Design review of a nanobody against a Flavobacterium HPF/RaiA family protein

The starting design was a 123-residue nanobody that sat with its CDR3 loop against the strands of its target, an HPF/RaiA family ribosome-associated protein from an unclassified Flavobacterium. All structures and binding effects described here were predicted by computation, and none was measured.

Target sequence: MEIITQFVRTNKNNTAQKLVTEKLELITKHFDWVIRANVIFKEDKVTYGKGKICEIILSCPGVLLFASADNESFEVAIAESIRDLEIQLHKRKSELQTF

Starting nanobody: QVQLQESGGGLVQAGGSLRLSCTASGRTFSKLSMGWFRQAPGKDREFVAAIDWGRGTTDNAGSVKGRFTISRDNAKNTVYLQMNSLKPEDTAVYYCAARFGSQEREEEFYQYWGQGTQVTVSS

Backbone model:
């Protein structure tokens, strides 16, 4: 699976990139029909302590799966987005196993 | 997964107004941030305005600030661009675009595109 990571209006964060890559590889291990992951890390210019955004799109045959989270750190945003995608991956797998 | 269709383009005199519409087909409209881009003859396509999927926060290019207003109607799966005080420099093909996630200014972040609608502003 190809994983493409971008940092938009925020500094590159090698720890976040390594973490999301490891998590994506883990949750997609049993879903060999996932072609590509596009990950965008953003920072929203807020003064409230949230604004670390992780957006993830999984490219699958016939559908895009999407998750996004906005939290105090990229690490928490990654965890939330990955949890959401894991649920969607299992749901999509059940849909593909009809017959 | 999503198809976009623009309407409302046409010919208008400088100082006039137009409202563009973009209707989405698909079940995910409420999860999409929507944008308008435009391309004048011989120029690169440029950002005009965007509206976020969640809170509906809007962003406008500096060249149209105060003149153009983007809005959305989730019940109609439609985004609008109200264009007031039009200038000849606004002449372009206007494209509707959609993306999953929060709004962006760069066209490379948009997954879905309409065919475009011509706007011509005569002096």

Residues are numbered sequentially along each chain, without an antibody numbering scheme. In CDR3, Glu104 formed salt bridges with target Arg9 and Lys42, and Arg99 paired with target Glu55 while lying near the like charge of Lys42. Binder Ser102 hydrogen-bonded to the same Lys42 and Glu55. Hydrophobic contact came from binder Phe100, against target Leu64 and Phe66, and binder Phe109, against target Val8 and Ile40. From the framework, Gln1 hydrogen-bonded to the backbone of target Leu64. Each mutant was made from, and compared with, the best design up to that point, called the reference.

E104Y put an aromatic ring in place of the glutamate that paired with target Arg9 and Lys42 and lay along that lysine. Predicted binding was reduced, and the model could not place the mutant reliably. Tyrosine is bulky and uncharged, so it was probably a poor partner for these basic residues.

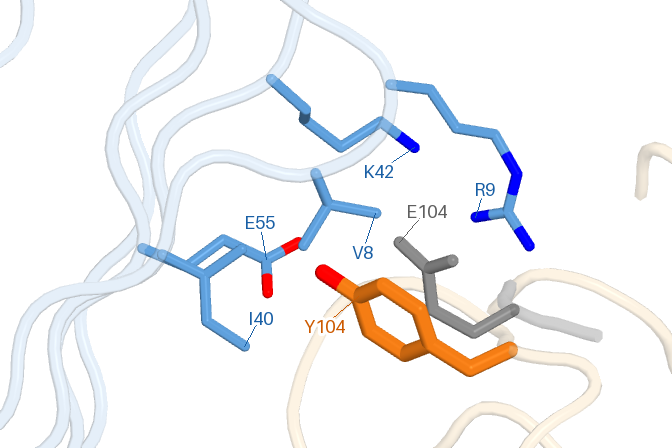
E104Y near target Arg9, Lys42 and Glu55, with the old side chain in gray, the new one in orange and target residues in blue. Dashes in these pictures mark polar contacts in a single prediction; some don't hold up in repeat predictions, and the text doesn't count them.

F100P replaced the ring that rested on target Leu64 and Phe66 with proline. Predicted affinity rose, and this mutant became the reference. Pro100 lay against target Ile57 and Phe66, while Phe29 of CDR1 came into contact with target Leu64 and Phe66. Proline may have stiffened CDR3 and left room for CDR1 to share the hydrophobic patch, outweighing a new approach between the like charges of binder Arg27 and target Arg92.

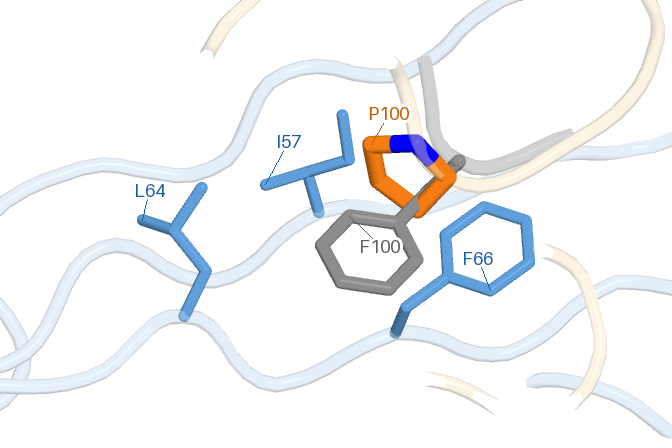
F100P beside target Ile57, Leu64 and Phe66.

E104D shortened the acid that bridged to target Arg9 and Lys42 by one methylene group. Predicted affinity fell sharply, and no dependable binding pose emerged. Since the charge was kept, the likely difficulty was placing the carboxylate from the loop as it then sat.

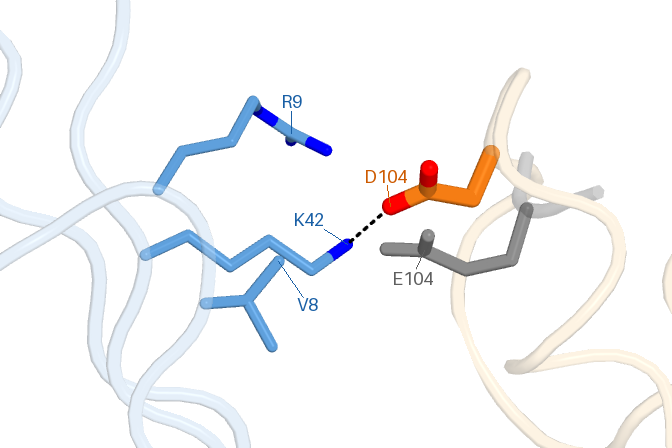
E104D with target Val8, Arg9 and Lys42.

R27M+F29Y+E104Q+Y112E altered CDR1 and CDR3 together. Binder Arg27 had paired with target Glu95 near Arg92, and Phe29 had covered target Leu64 and Phe66. Binder Glu104 had engaged target Arg9 and Lys42, and Tyr112 had leaned on target Leu64. By the model, this mutant was much less likely to bind, and its position on the target was uncertain. Lost salt bridges plausibly contributed, but the effect could not be assigned to any one mutation.

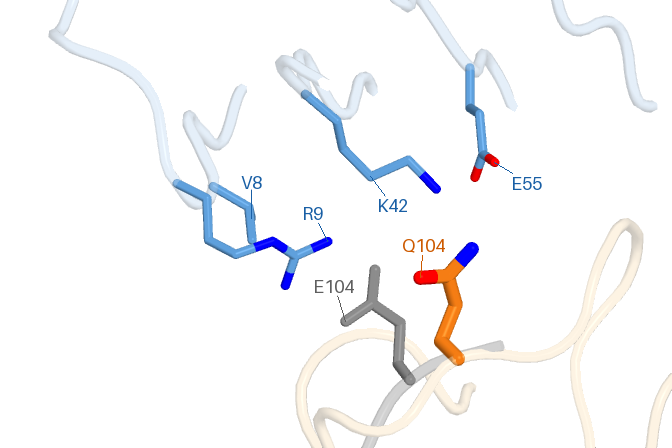
The E104Q mutation with target Val8, Arg9, Lys42 and Glu55.

F109T exchanged the ring lying across target Val8 and Ile40 for a small, branched side chain. This reduced predicted binding. Thr109 still reached target Ile40 but not Val8, and binder Glu104 now lay near the like charge of target Glu55. Binder Gln1 lost its hydrogen bond, and binder Lys31 lost its contacts with target Phe66 and Ser68. With nothing taking over the ring's role, the smaller residue seems to have loosened the wider interface.

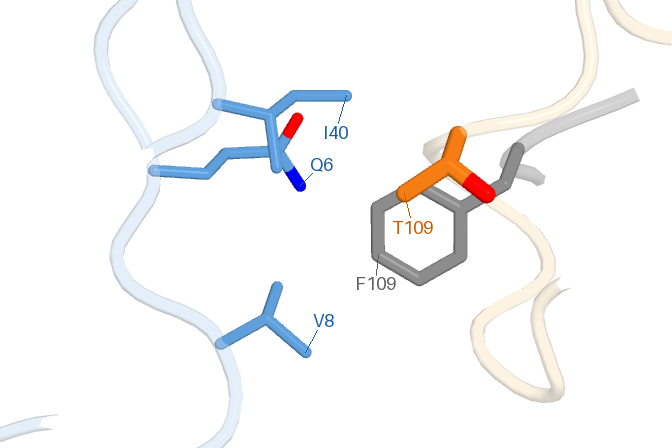
F109T beside target Gln6, Val8 and Ile40.

T28D introduced an acid at a CDR1 position that had no consistent contact with the target. Predicted binding was greatly reduced. Asp28 found no lasting partner either, but neighboring Phe29 left target Leu64 and Phe66, and binder Gln1 lost its bond to the target backbone. The effect was probably indirect, through a disturbance of CDR1 in a design that used this loop for contact.

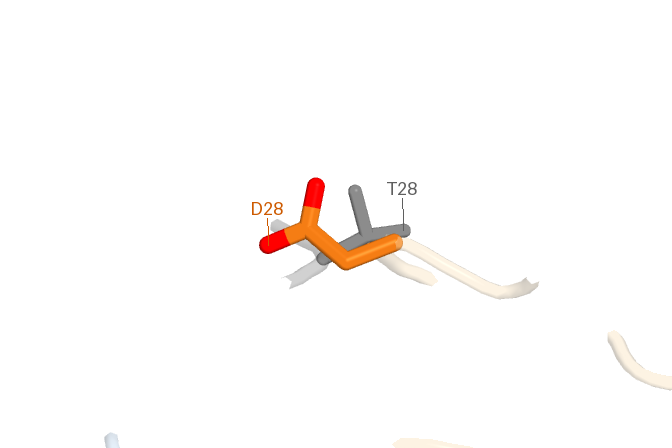
T28D, with no target residue near enough to be drawn.

Y112E placed a carboxylate where the tyrosine ring had rested on target Leu64. Predicted affinity fell steeply, and the model gave no trustworthy arrangement of the complex. A charge is costly to bury against leucine, which may explain the result and may also have contributed in the earlier combination containing this mutation.

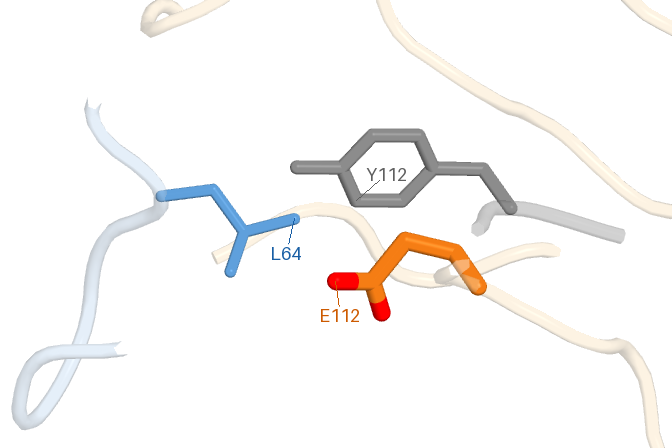
Y112E next to target Leu64.

Q103F+E104D+E108S+F109T changed the middle of CDR3. Binder Gln103 and Glu108 had no stable target contacts, whereas Glu104 paired with target Arg9 and Lys42 and Phe109 covered target Val8 and Ile40. Predicted binding improved, and all four mutations joined F100P in the reference.

The nanobody settled into a shifted pose. Asp104 kept the salt bridges, Ser108 hydrogen-bonded to target Gln6, Thr109 met target Ile40, and binder Glu106 moved against target Val8. Phe103 made no lasting contact, and binder Gln1 and Phe29 lost theirs. E104D and F109T had each lowered predicted affinity alone, so their effect depended on their neighbors. The new pose may have suited the shorter acid while letting Glu106 cover surface vacated by the ring, though no single mutation could be credited.

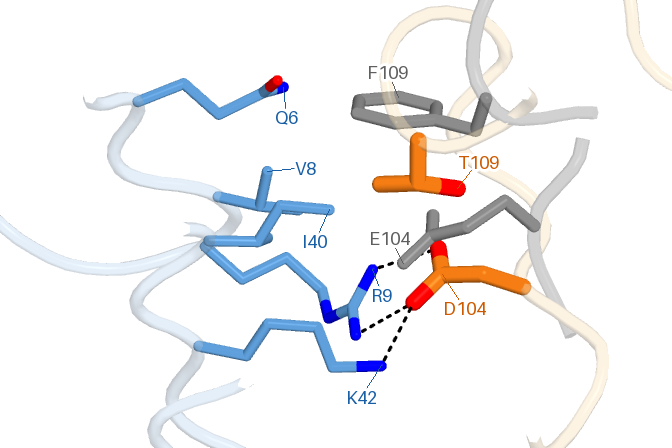
E104D and F109T with target Gln6, Val8, Arg9, Ile40 and Lys42.

R99L removed the positive charge that paired with target Glu55 and lay close to target Lys42. The model rated the mutant far less likely to bind and could not settle on a pose for it. The salt bridge was apparently worth much more than any relief from repulsion by the lysine.

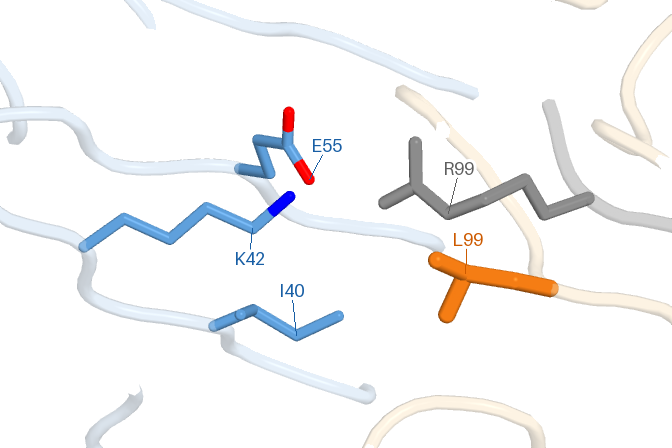
R99L near target Ile40, Lys42 and Glu55.

D104N turned the aspartate facing target Arg9 and Lys42 into its neutral amide. There was a large fall in predicted affinity, with no reliable complex to inspect. Because asparagine is nearly the same size as aspartate, the result pointed to a need for negative charge here.

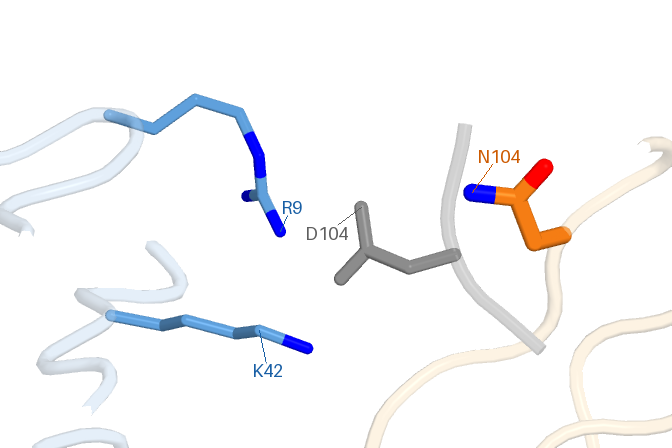
D104N with target Arg9 and Lys42.

S108Q put a longer polar side chain in place of the serine that hydrogen-bonded to target Gln6. Predicted affinity fell. Gln108 bonded to that residue through backbone and also touched target Val8, so the contacts did not readily explain the loss. Serine may simply have fitted the space with less strain.

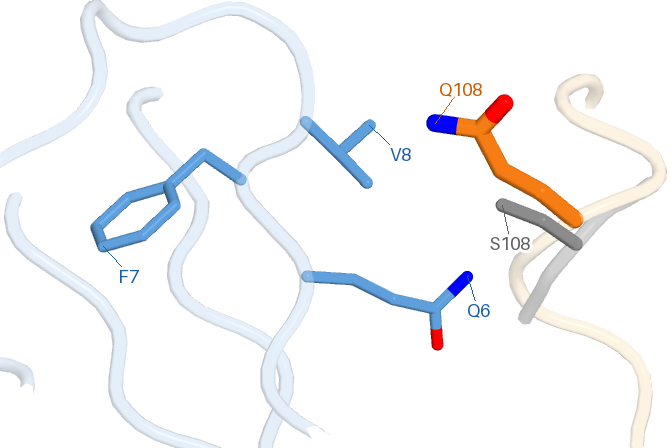
S108Q alongside target Gln6, Phe7 and Val8.

R99L+P100Y+G101A+Q111F changed both ends of CDR3. Binder Arg99 had paired with target Glu55, Pro100 had rested on target Ile57 and Phe66, Gly101 had grazed that same Phe66, and Gln111 had lain against target Ile57. Predicted binding was strongly reduced, and the placement of the nanobody became uncertain. R99L had caused a large loss alone and could have accounted for this one, so little could be concluded about the other mutations.

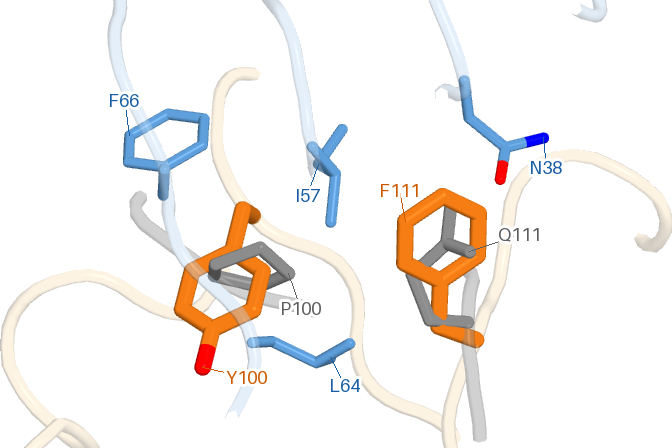
P100Y and Q111F with target Asn38, Ile57, Leu64 and Phe66.

G101V added a branched side chain where glycine had only brushed target Phe66. By the model, the mutant was less likely to bind. Val101 did make fuller contact with that ring, so the cost presumably lay elsewhere, perhaps in a backbone shape that glycine adopts more easily.

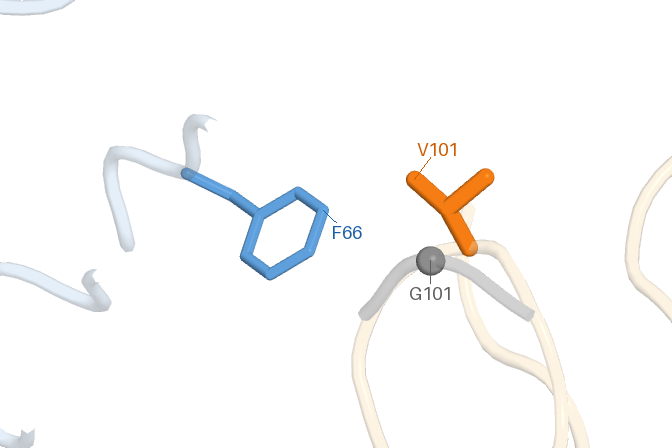
G101V next to target Phe66.

Y112H substituted a smaller, more polar ring for the tyrosine on target Leu64. Predicted binding was essentially unchanged, and the reference kept tyrosine. His112 made only glancing contact with the leucine. Close packing here therefore seemed dispensable, suggesting that the earlier Y112E result owed more to the added charge, although that mutant came from a different reference.

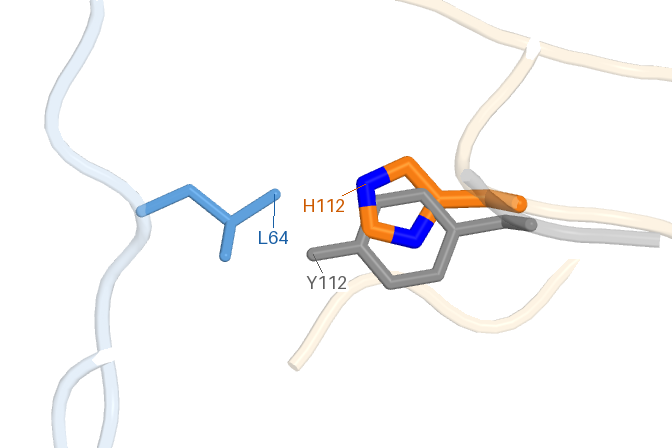
Y112H next to target Leu64.

P100F+D104E+S108E+T109F restored four starting residues. In the reference, Pro100 contacted target Ile57 and Phe66, Asp104 paired with target Arg9 and Lys42, Ser108 bonded to target Gln6, and Thr109 touched target Ile40. Predicted affinity fell by a wide margin.

The pose shifted, with Phe100 also reaching target Leu64, Phe109 adding target Val8, and Glu104 keeping the salt bridges. Binder Gln1 met target Val63 and the backbone of Leu64. However, Glu108 had no regular partner, and binder Glu106 left target Val8. The larger rings apparently could not make up for the altered seating of the loop, though the individual contributions were not separated.

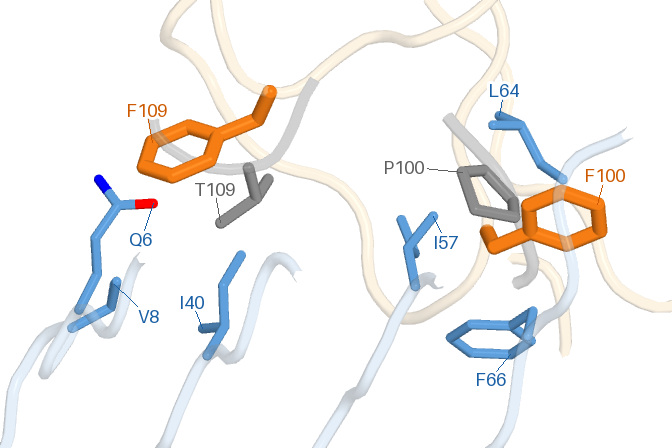
P100F and T109F with target Gln6, Val8, Ile40, Ile57, Leu64 and Phe66.

Q111I replaced the glutamine lying against target Ile57 with isoleucine. The model judged this mutant more likely to bind, and it became the reference. Ile111 touched the same target residue, with no contacts gained or lost elsewhere. A nonpolar side chain was probably a better match for that hydrocarbon surface than an amide, which has to shed water when buried.

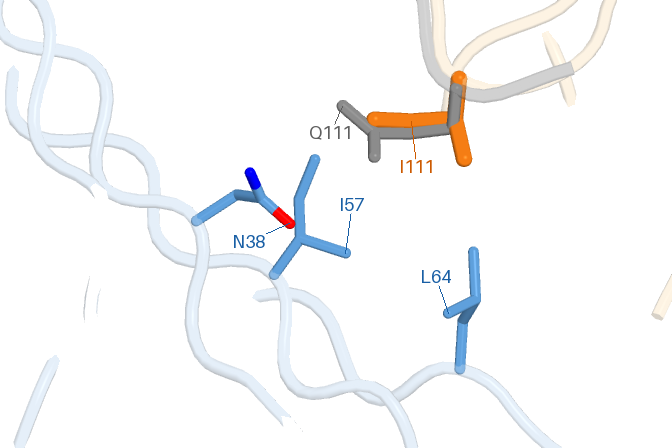
Q111I near target Asn38, Ile57 and Leu64.

P100M put a long, flexible side chain in place of the proline on target Ile57 and Phe66. Predicted binding was reduced. Met100 kept those contacts and extended to target Leu64, which binder Tyr112 no longer touched, while binder Thr109 gained target Val8. Like phenylalanine, methionine reached further than proline yet fared worse, suggesting that compactness or backbone restraint mattered more than reach.

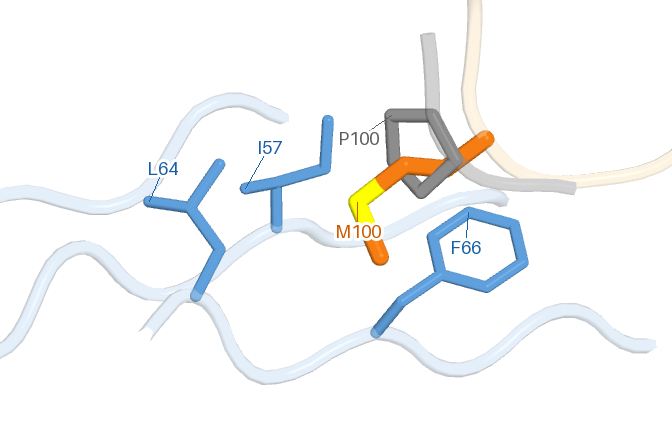
P100M beside target Ile57, Leu64 and Phe66.

T28D was made again in the current reference, where binder Thr28 still had no persistent target contact. This time predicted binding was about the same, and the mutation was not kept. Asp28 again had no stable partner. The contacts of binder Gln1 and Phe29 that it had disrupted earlier were already gone, which may be why it was now tolerated.

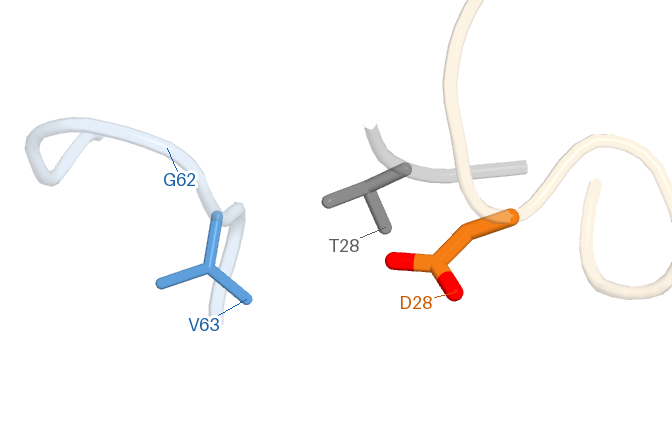
T28D with target Gly62 and Val63.

The best design overall was the reference established by Q111I, carrying F100P+Q103F+E104D+E108S+F109T+Q111I. Its predicted binding was greatly improved over the start, and its interface was modelled with confidence.

Final nanobody: QVQLQESGGGLVQAGGSLRLSCTASGRTFSKLSMGWFRQAPGKDREFVAAIDWGRGTTDNAGSVKGRFTISRDNAKNTVYLQMNSLKPEDTAVYYCAARPGSFDREESTYIYWGQGTQVTVSS

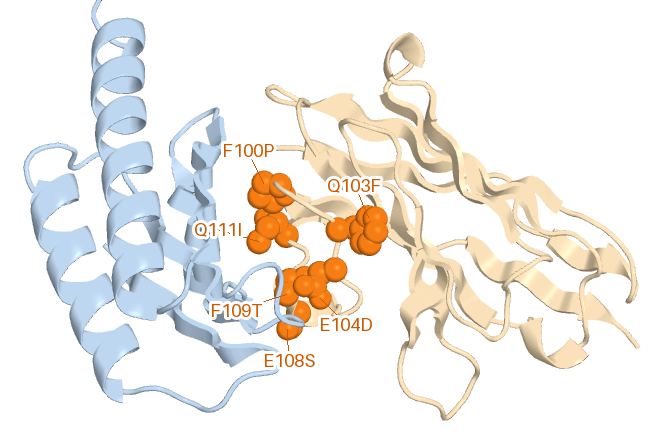
The whole final complex, with the target in pale blue, the binder in pale orange and the side chains that differ from the start as orange spheres.

Against this target, the predictions favored an interface carried by CDR3 and anchored by complementary charges. Binder position 99 called for arginine opposite target Glu55, and position 104 for an acid opposite target Arg9 and Lys42. The suitable length of that acid depended on the surrounding loop, with glutamate preferred in the earlier pose and aspartate serving in the final one.

Around those charges, the predictions favored compact side chains: proline at 100 on target Ile57 and Phe66, glycine at 101, serine at 108 bonding to target Gln6, and a nonpolar isoleucine at 111 on target Ile57. Threonine at 109 served against target Ile40 in the remodelled loop, where binder Glu106 covered target Val8. Position 112, beside target Leu64, accepted tyrosine or histidine, and no separate benefit was shown for binder Phe103.

The predictions argued against neutralizing position 99 or 104, placing an acid at 112, or enlarging 100, 101 or 108 merely to touch more of the target. They also favored treating the mutations in the middle of CDR3 as a set, since changes that lowered predicted affinity alone were part of a combination that raised it.